The target was a subtilisin inhibitor-like protein from Pseudonocardiaceae. Its binding site consisted mainly of a long loop and a neighbouring helix.

Target sequence: MPMFAATSLAACAAAALCTGPAVTPESSILLSLTDSRGETRSVQLMCDPTLGNHPQADSACSALEQVDGDFTRLPVKDQTCTMIHSPVRASAQGHWRGSPVEFTTEYPNRCLADAHSNSVFAF

The starting design was an 81-residue minibinder: SQEELEKEAEEVVEEILNYQTVVVGDMLLYFDPEKGKLMPEPGEEKKYAEKLKKYENMSLKDIRKELRDLVLKQLEDEANN

The two are predicted to dock like this:
């Protein structure tokens, strides 16, 4: 039996209720990149309105709006990359307009993580 | 160090020219030594016709320079987090 799903949802709901009524973004997603050395970088991306600490938050929100939060459909940026092997594991967890988002993939390097996610994973 | 990155970049450029591809968006290019040019995958020439215009007139010298600059940028990004 999966024991951790219900516990995670309860914690997230409590955190959301603590934000108050002033400004509540319709979407909030924790984005992470883990390199081959195991070092992880994370940013919080919030959309509608755009908030959080993603270095290209407006662009990332726009890209996700085009695909209604479906990370598998993000458009590819016309950026040139080599196939230098320096893999990064990308993950997204949170909510897009109330619907849960759980996405993970691996890119061959950071250049392709940027290009193939339309800069959503460029941090 | 910068010298170490530049040496590694030269090795990677030779590896690309011999064995690997360059990715432009979703377009894969490989180096064809008989033609001295970066070529798309067979059968994809029409799909990428507009993007291929840049590469039609590149000499080998131009290709090596662009690959070196690209490789250096990627290696520097990996080293600096």
């Amino acid at each position: 039996m999966p024991m951790f799903a219900a516990t995670s949802l309860a914690a997230c709901a409590a955190a959301a209720l603590c934000t108050g009524p002033a400004v509540t973004p319709e979407s909030s997603i924790l984005l992470s990149l883990t390199d081959s050395r195991g070092e992880t970088r994370s940013v919080q991306l919030m959309c509608d309105p755009t908030l959080g600490n993603h270095p290209q938050a407006d662009s990332a929100c726009s890209a996700l709006e085009q695909v209604d939060g479906d990370f598998t459909r993000l458009p590819v940026k016309d950026q040139t990359c080599t196939m230098i092997h320096s893999p990064v594991r990308a993950s997204a967890q949170g909510h897009w307009r109330g619907s849960p988002v759980e996405f993970t993939t691996e890119y061959p390097n950071r250049c392709l993580a940027d290009a193939h996610s339309n800069s959503v994973f460029a941090f | 160090s910068q010298e170490e990155l530049e040496k590694e970049a030269e090795e990677v450029v030779e590896e690309i020219l011999n064995y690997q591809t360059v990715v432009v968006g979703d377009m894969l290019l490989y180096f064809d030594p008989e033609k001295g040019k970066l070529m798309p995958e067979p059968g994809e020439e029409k799909k990428y016709a507009e993007k291929l215009k840049k590469y039609e007139n590149m000499s080998l010298k131009d290709i090596r320079k662009e690959l070196r600059d690209l490789v250096l940028k990627q290696l520097e990004d990996e080293a600096n987090n």

All structures and effects on binding described here came from computational prediction, and none from laboratory measurement.

In the starting model, the binder's first strand and the loop after it formed backbone hydrogen bonds with target Gln79 and Cys81. The binder's third helix lay across target Thr82 and Ile84 and reached Arg110. Each mutant was built on, and compared with, the current lead, meaning the best design up to that point.

The first mutant carried methionine in place of Tyr55 and tyrosine in place of Gln74. Tyr55, in the second helix, only grazed target Thr80. Gln74, in the third, hydrogen-bonded to the backbone and side chain of target Thr82 and rested against Cys81, Ile84 and Cys111. The pair was predicted to be strongly affinity-lowering, and no reliable binding arrangement emerged. Losing glutamine's hydrogen bonds was a plausible cause, although the two replacements were not separated.

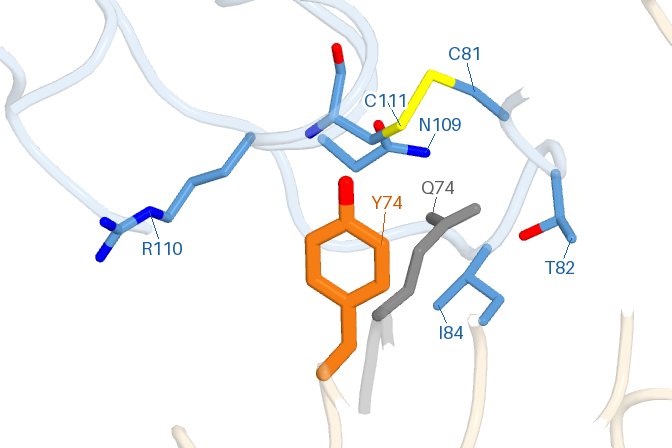
Tyrosine in place of Gln74, overlaid on the earlier design's pose near target Thr82, Ile84 and Cys111, with the old side chain gray, the new one orange and target residues blue. Throughout, dashed lines are the polar contacts of just the one model drawn; the discussion ignores those that don't recur across predictions.

Next came proline in place of Gly25, a loop residue whose backbone hydrogen-bonded to target Gln79 and His116. Predicted binding was much weaker, and the binder could not be placed with confidence. Proline lacks an amide hydrogen and restricts the backbone, and either property could have disturbed this pairing.

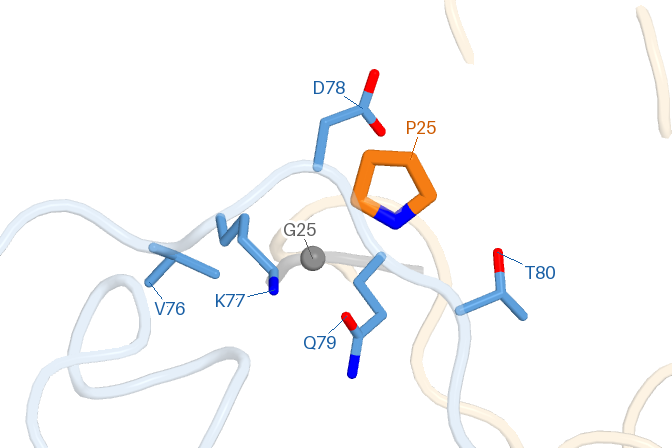
Proline in place of Gly25, beside target residues Val76 to Thr80.

Another mutant combined tyrosine in place of Val24 with histidine in place of Lys51. Val24, on the first strand, leaned on target Thr80, while Lys51, in the second helix, formed a salt bridge with target Asp78. The computed effect on binding was negative, and the new contacts were uncertain. A mostly uncharged histidine may have given up the salt bridge, or the tyrosine ring may have fitted poorly.

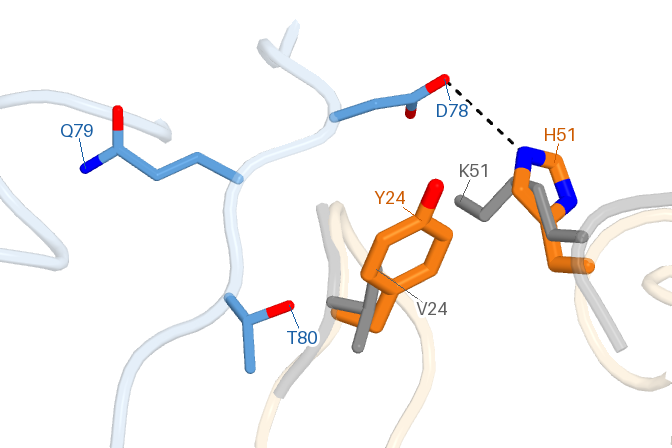
Tyrosine in place of Val24 and histidine in place of Lys51, near target Asp78, Gln79 and Thr80.

Asparagine in place of Gly25, the backbone partner of target Gln79 and His116, was expected to lower affinity sharply. The model settled on no dependable pose. Asparagine retains the amide hydrogen that proline lacks, which suggested that glycine's small size or backbone freedom mattered.

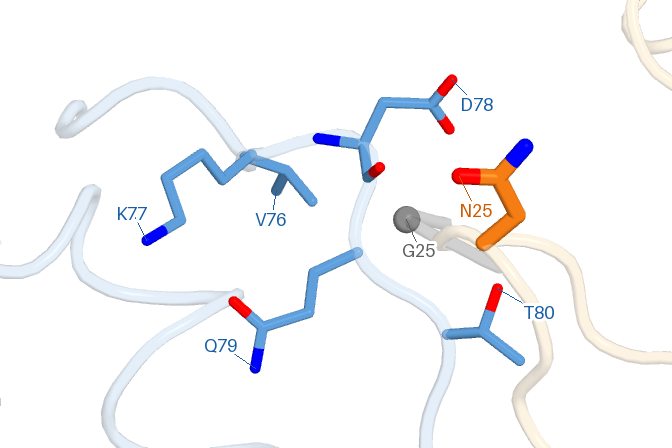
Asparagine in place of Gly25, overlaid on the earlier design's pose beside target Val76 to Thr80.

Isoleucine was then put in place of Val23, a strand residue that paired with the backbone of target Cys81 and nestled against Met83 and Leu112. This mutant was predicted to bind less avidly than the current lead. Its position on the target was uncertain, but the hydrophobic niche may have had little room for an extra carbon.

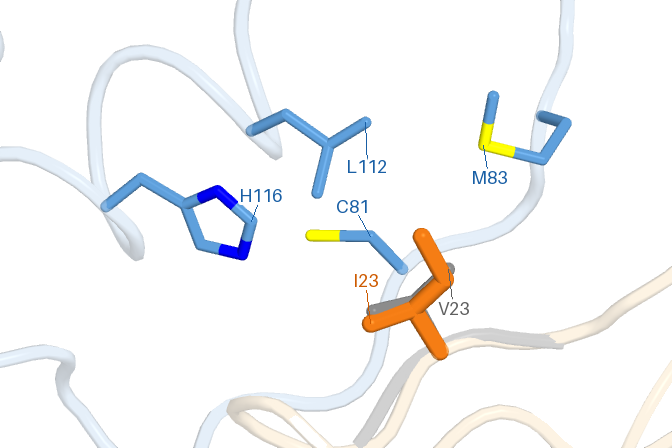
Isoleucine in place of Val23, among target Cys81, Met83, Leu112 and His116.

Tyrosine in place of Gly25 put an aromatic ring where the binder's backbone met target Gln79 and His116. Checked in silico, it looked like a major downgrade. No trustworthy complex was obtained, and the result again fitted a need for glycine's compactness or flexibility.

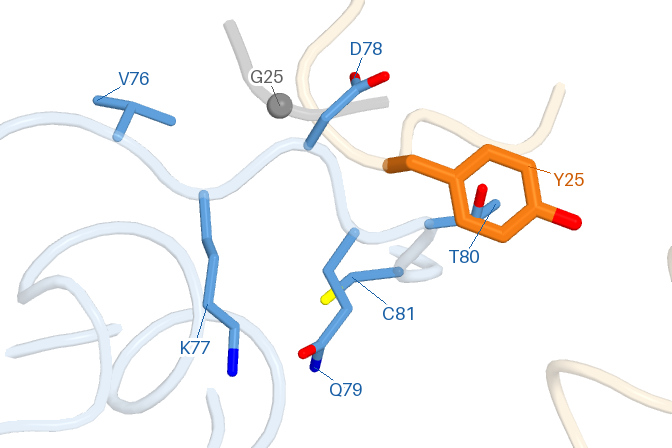
Tyrosine in place of Gly25, overlaid on the earlier design's pose along target Val76 to Cys81.

The next mutant had isoleucine in place of Val22, a strand residue that only brushed target Thr80 and Cys81. The prediction classed it as affinity-enhancing, and it became the current lead. Isoleucine touched the same residues just as lightly, while binder Val71 eased away from target Ile84. These contacts did not explain the gain.

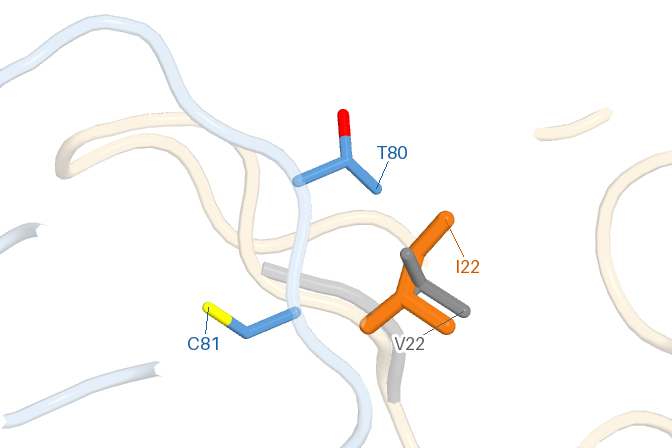
Isoleucine in place of Val22, next to target Thr80 and Cys81.

On that background, alanine went in place of Val71, a third-helix residue now in marginal contact with target Thr82 and Ile84. Modelled binding was stronger, so Ala71 joined Ile22 in the current lead. Alanine also made little contact, but in the binder's first helix Val12 took over from Ile16 against target Thr82. The smaller side chain may have let the helices settle more comfortably around the target loop.

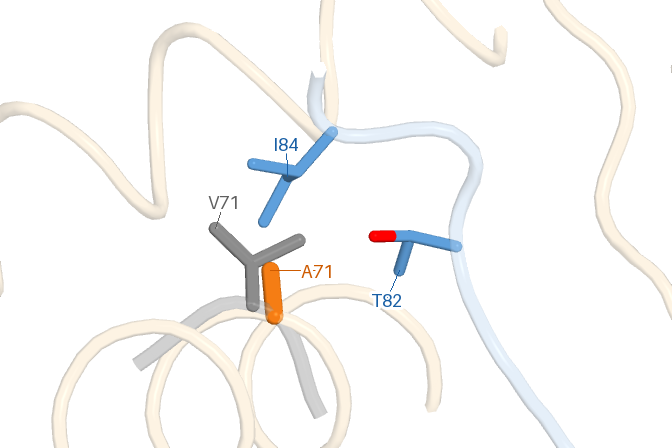
Alanine in place of Val71, facing target Thr82 and Ile84.

Methionine in place of Gln74 changed the residue that hydrogen-bonded to target Thr82 and lay against Ile84 and Cys111. The predicted effect on binding was strongly negative. Methionine still met Thr82 and Ile84 but made no hydrogen bonds, and binder Val12 and Leu75 lost their hold on that patch. Hydrophobic contact from a side chain of similar length apparently could not substitute for the amide.

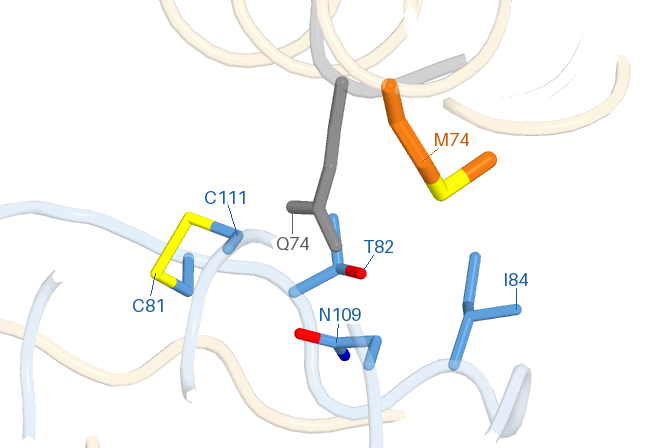
Methionine in place of Gln74, near target Thr82, Ile84 and Cys111.

A double mutant followed, with valine in place of Gln20 and methionine in place of Leu75. Gln20, in a loop, skimmed target Met83, and Leu75, in the third helix, pressed against target Ile84. Together the replacements were expected to reduce affinity greatly. Val20 had no lasting contact and Met75 scarcely reached Ile84. Binder Asn81 also let go of target Arg41, although binder Ile16 and Thr21 gained contacts. Poorer coverage of Ile84 may have contributed, but neither replacement could be singled out.

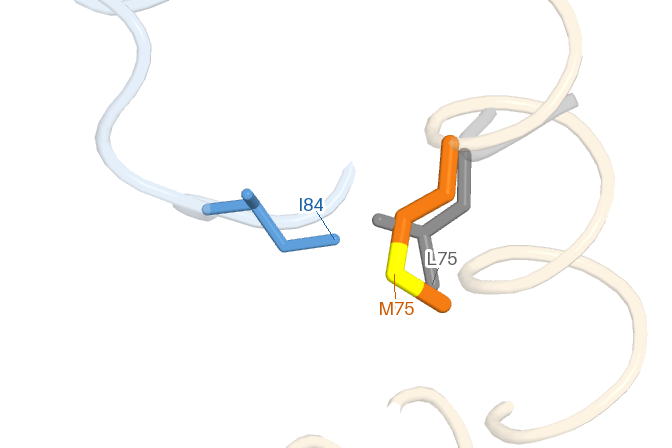
Methionine in place of Leu75, beside target Ile84.

Aspartate in place of Val24 was paired with glutamine in place of Asn81. Val24 rested on target Thr80, while Asn81, at the binder's C-terminus, hydrogen-bonded to target Arg41 and touched Arg110. The mutant was predicted to bind about as avidly as the current lead and was not carried forward. Gln81 preserved the hydrogen bond and the Arg110 contact, whereas Asp24 lost the packing and sat near the like charge of target Asp78. Either that repulsion cost little or the glutamine offset it.

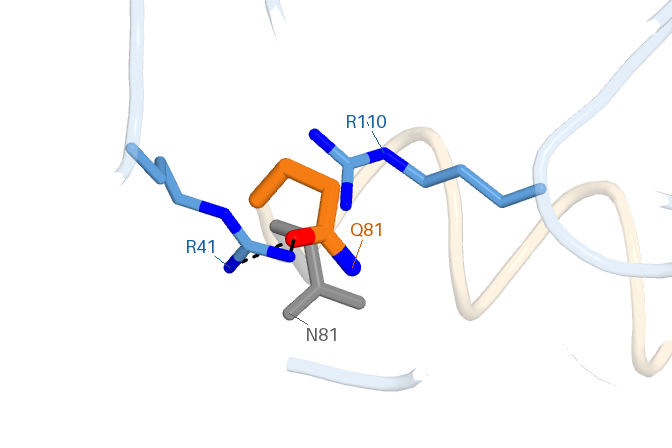
Glutamine in place of Asn81, with target Arg41 and Arg110.

Leucine was tried in place of Ala71, which lay at the edge of contact with target Thr82 and Ile84. In silico, this looked like a downgrade. Leucine reached Thr82, as did binder Ile16, but binder Val12 lost both Thr82 and Ile84. The added bulk seemed to win its own contact at a neighbour's expense.

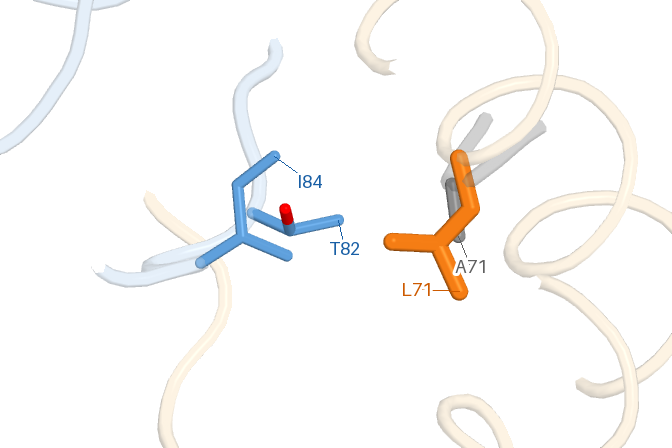
Leucine in place of Ala71, facing target Thr82 and Ile84.

Tyrosine in place of Ala71, at the same light contact with target Thr82 and Ile84, was computed to be affinity-lowering. The ring lay on Ile84 and binder Ile16 met Thr82, but binder Leu75, Val12 and Asn81 lost interactions with target Ile84, Thr82 and Arg41, respectively. With alanine ranked above valine, leucine and tyrosine, this position appeared to serve best by leaving room.

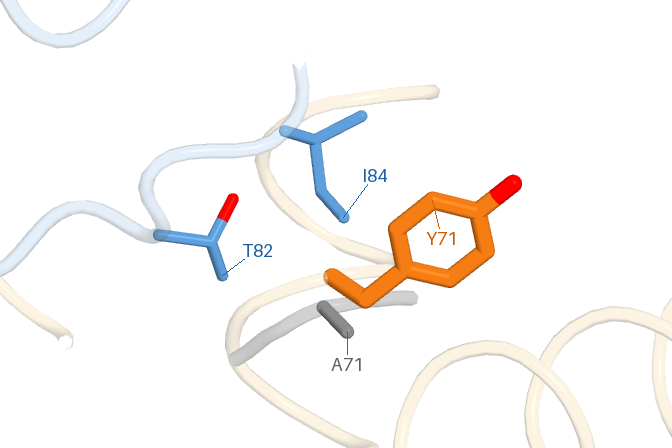
Tyrosine in place of Ala71, near target Thr82 and Ile84.

Histidine in place of Val24 was then combined with tyrosine in place of Gly25. The valine had contacted target Thr80, and the glycine had bonded to target Gln79 and His116. Predicted binding was far weaker. His24 kept the Thr80 contact and hydrogen-bonded to target Asp78, while Tyr25 retained the backbone bonds and spread over target Val76 to Asp78. However, binder Lys51 lost its salt bridge to Asp78. That loss, or strain from replacing glycine, may have outweighed the added contacts.

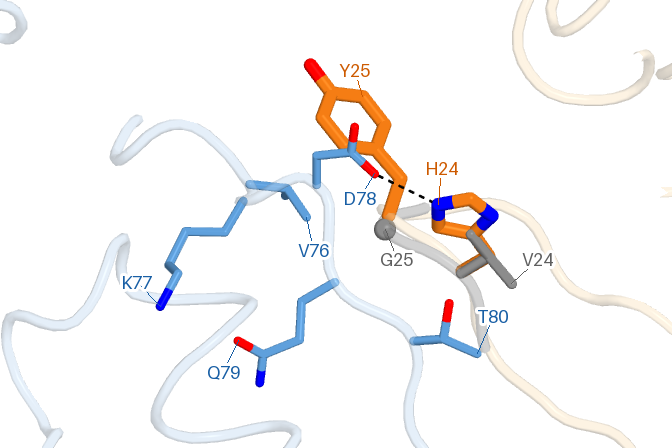
Histidine in place of Val24 and tyrosine in place of Gly25, along target Val76 to Thr80.

Serine in place of Gln74 put a short polar side chain where the amide had bonded to target Thr82 and touched Ile84 and Cys111. The modelled effect on binding was large and negative. Serine hardly reached Thr82 or Ile84, and binder Val12, Leu70 and Leu75 each lost packing there, though Ile16 gained some. Polarity without sufficient reach was evidently not enough.

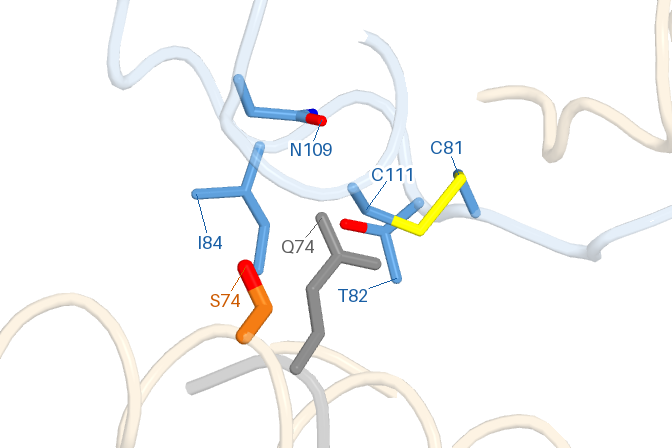
Serine in place of Gln74, near target Thr82, Ile84 and Cys111.

Another mutant had proline in place of Thr21 and valine in place of Leu28. Thr21, in the loop before the first strand, grazed target Met83, and Leu28, in the second strand, had no consistent target contact. The pair was expected to raise affinity, and both replacements entered the current lead. Pro21 and its neighbour Gln20 now lay against Met83, and binder Asp77 gained a salt bridge to target Arg110, while Val28 stayed off the interface. Proline may have stiffened the loop and offered methionine a nonpolar surface, but an indirect contribution from Val28 could not be excluded.

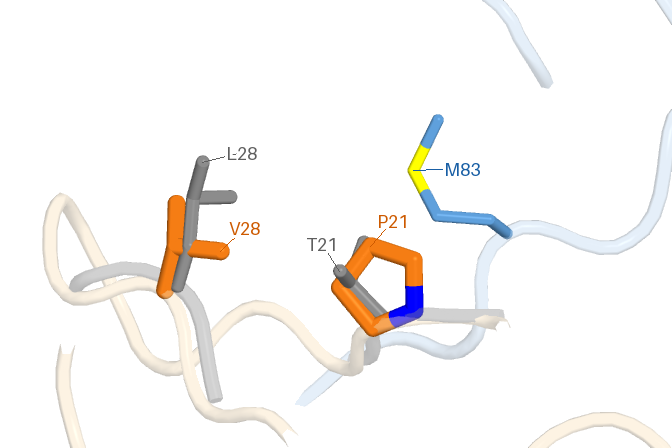
Proline in place of Thr21 and valine in place of Leu28, shown with target Met83.

Serine was put in place of Asp26, a loop residue in faint contact with target Val76. The mutant was expected to bind roughly as avidly as the current lead, which stayed unchanged. Serine was equally peripheral, and binder Asn81 gained a backbone hydrogen bond to target Arg41. The charge at position 26 seemed to matter little.

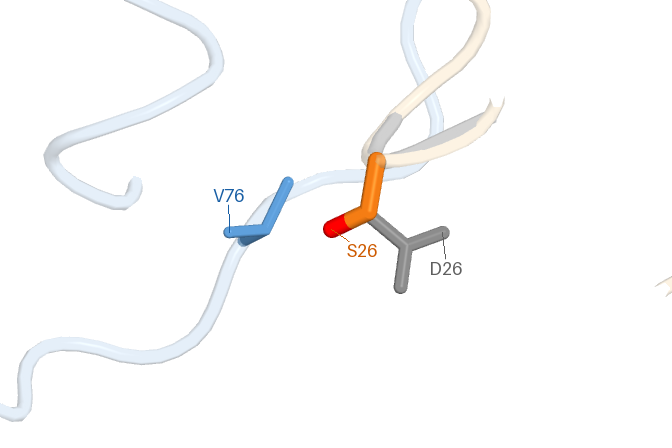
Serine in place of Asp26, beside target Val76.

Threonine went in place of Gln74, the hydrogen-bonding partner of target Thr82 and a neighbour of Ile84 and Cys111. On computational inspection, it looked like a step down. Threonine kept only the Ile84 contact, and binder Asp77 lost its salt bridge to target Arg110, although binder Asn81 gained a hydrogen bond there. Like serine, threonine was probably too short to reproduce glutamine's bonds.

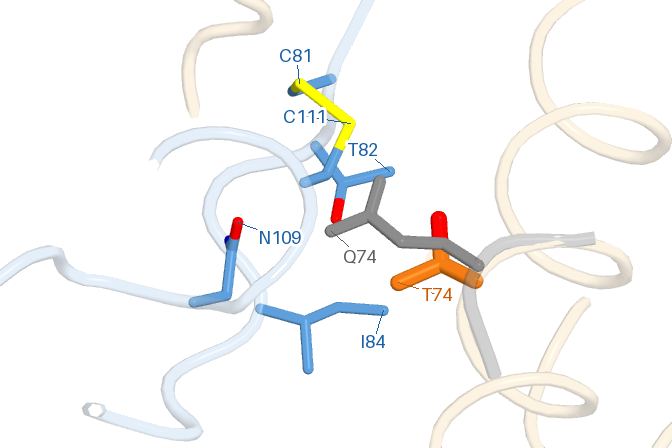
Threonine in place of Gln74, near target Thr82, Ile84 and Cys111.

Methionine in place of Gln20, which now rested on target Met83, was predicted to be affinity-preserving and was not adopted. Methionine made the same contact, suggesting that a long side chain could serve here with or without an amide.

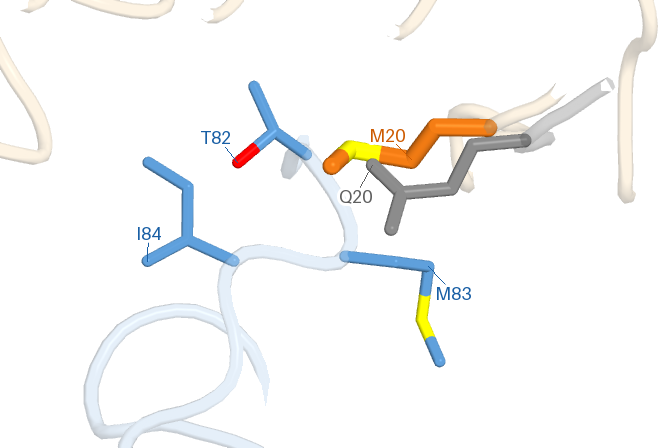
Methionine in place of Gln20, next to target Thr82, Met83 and Ile84.

The best design of the series carried proline in place of Thr21, isoleucine in place of Val22, valine in place of Leu28 and alanine in place of Val71. It ranked far above the start in predicted binding, and its interface was modelled with confidence.

Final sequence: SQEELEKEAEEVVEEILNYQPIVVGDMVLYFDPEKGKLMPEPGEEKKYAEKLKKYENMSLKDIRKELRDLALKQLEDEANN

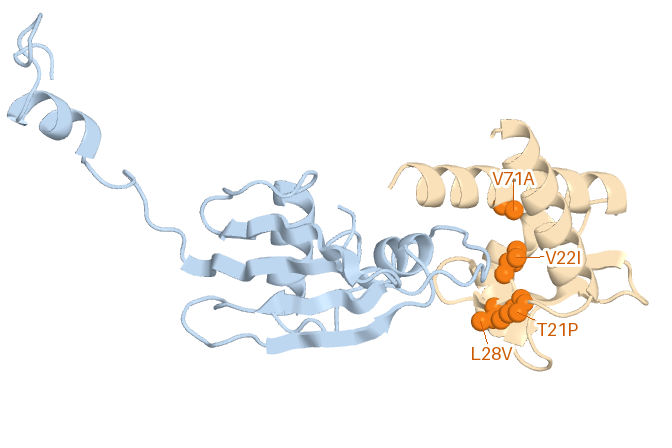
The whole final complex, with the target pale blue, the binder pale orange and the side chains that differ from the start as orange spheres.

For this target, the predictions favored a binder that paired with the backbone of the long loop. Binder Val23 bonded to target Cys81 while fitting against Met83 and Leu112, and binder Gly25 bonded to target Gln79 and His116. They also favored glutamine at binder position 74, with both the reach and the amide to engage target Thr82. Around it, the binder's aliphatic Val12, Ile16, Leu70 and Leu75 covered the target's Thr82 and Ile84 patch. Alanine was preferred at binder position 71 and isoleucine at 22, as was Pro21 near target Met83 when accompanied by Val28.

At the edges, the favored design matched binder Lys51 with target Asp78, Asp77 with target Arg110, Glu78 with target Ser86 and Arg110, and Asn81 with target Arg41, though none of these polar pairings was tested alone. Binder positions 20 and 26 tolerated methionine and serine, respectively. The predictions argued against replacing Gly25 or Gln74, enlarging Val23, or adding bulk at position 71, even when the larger side chain made contacts of its own.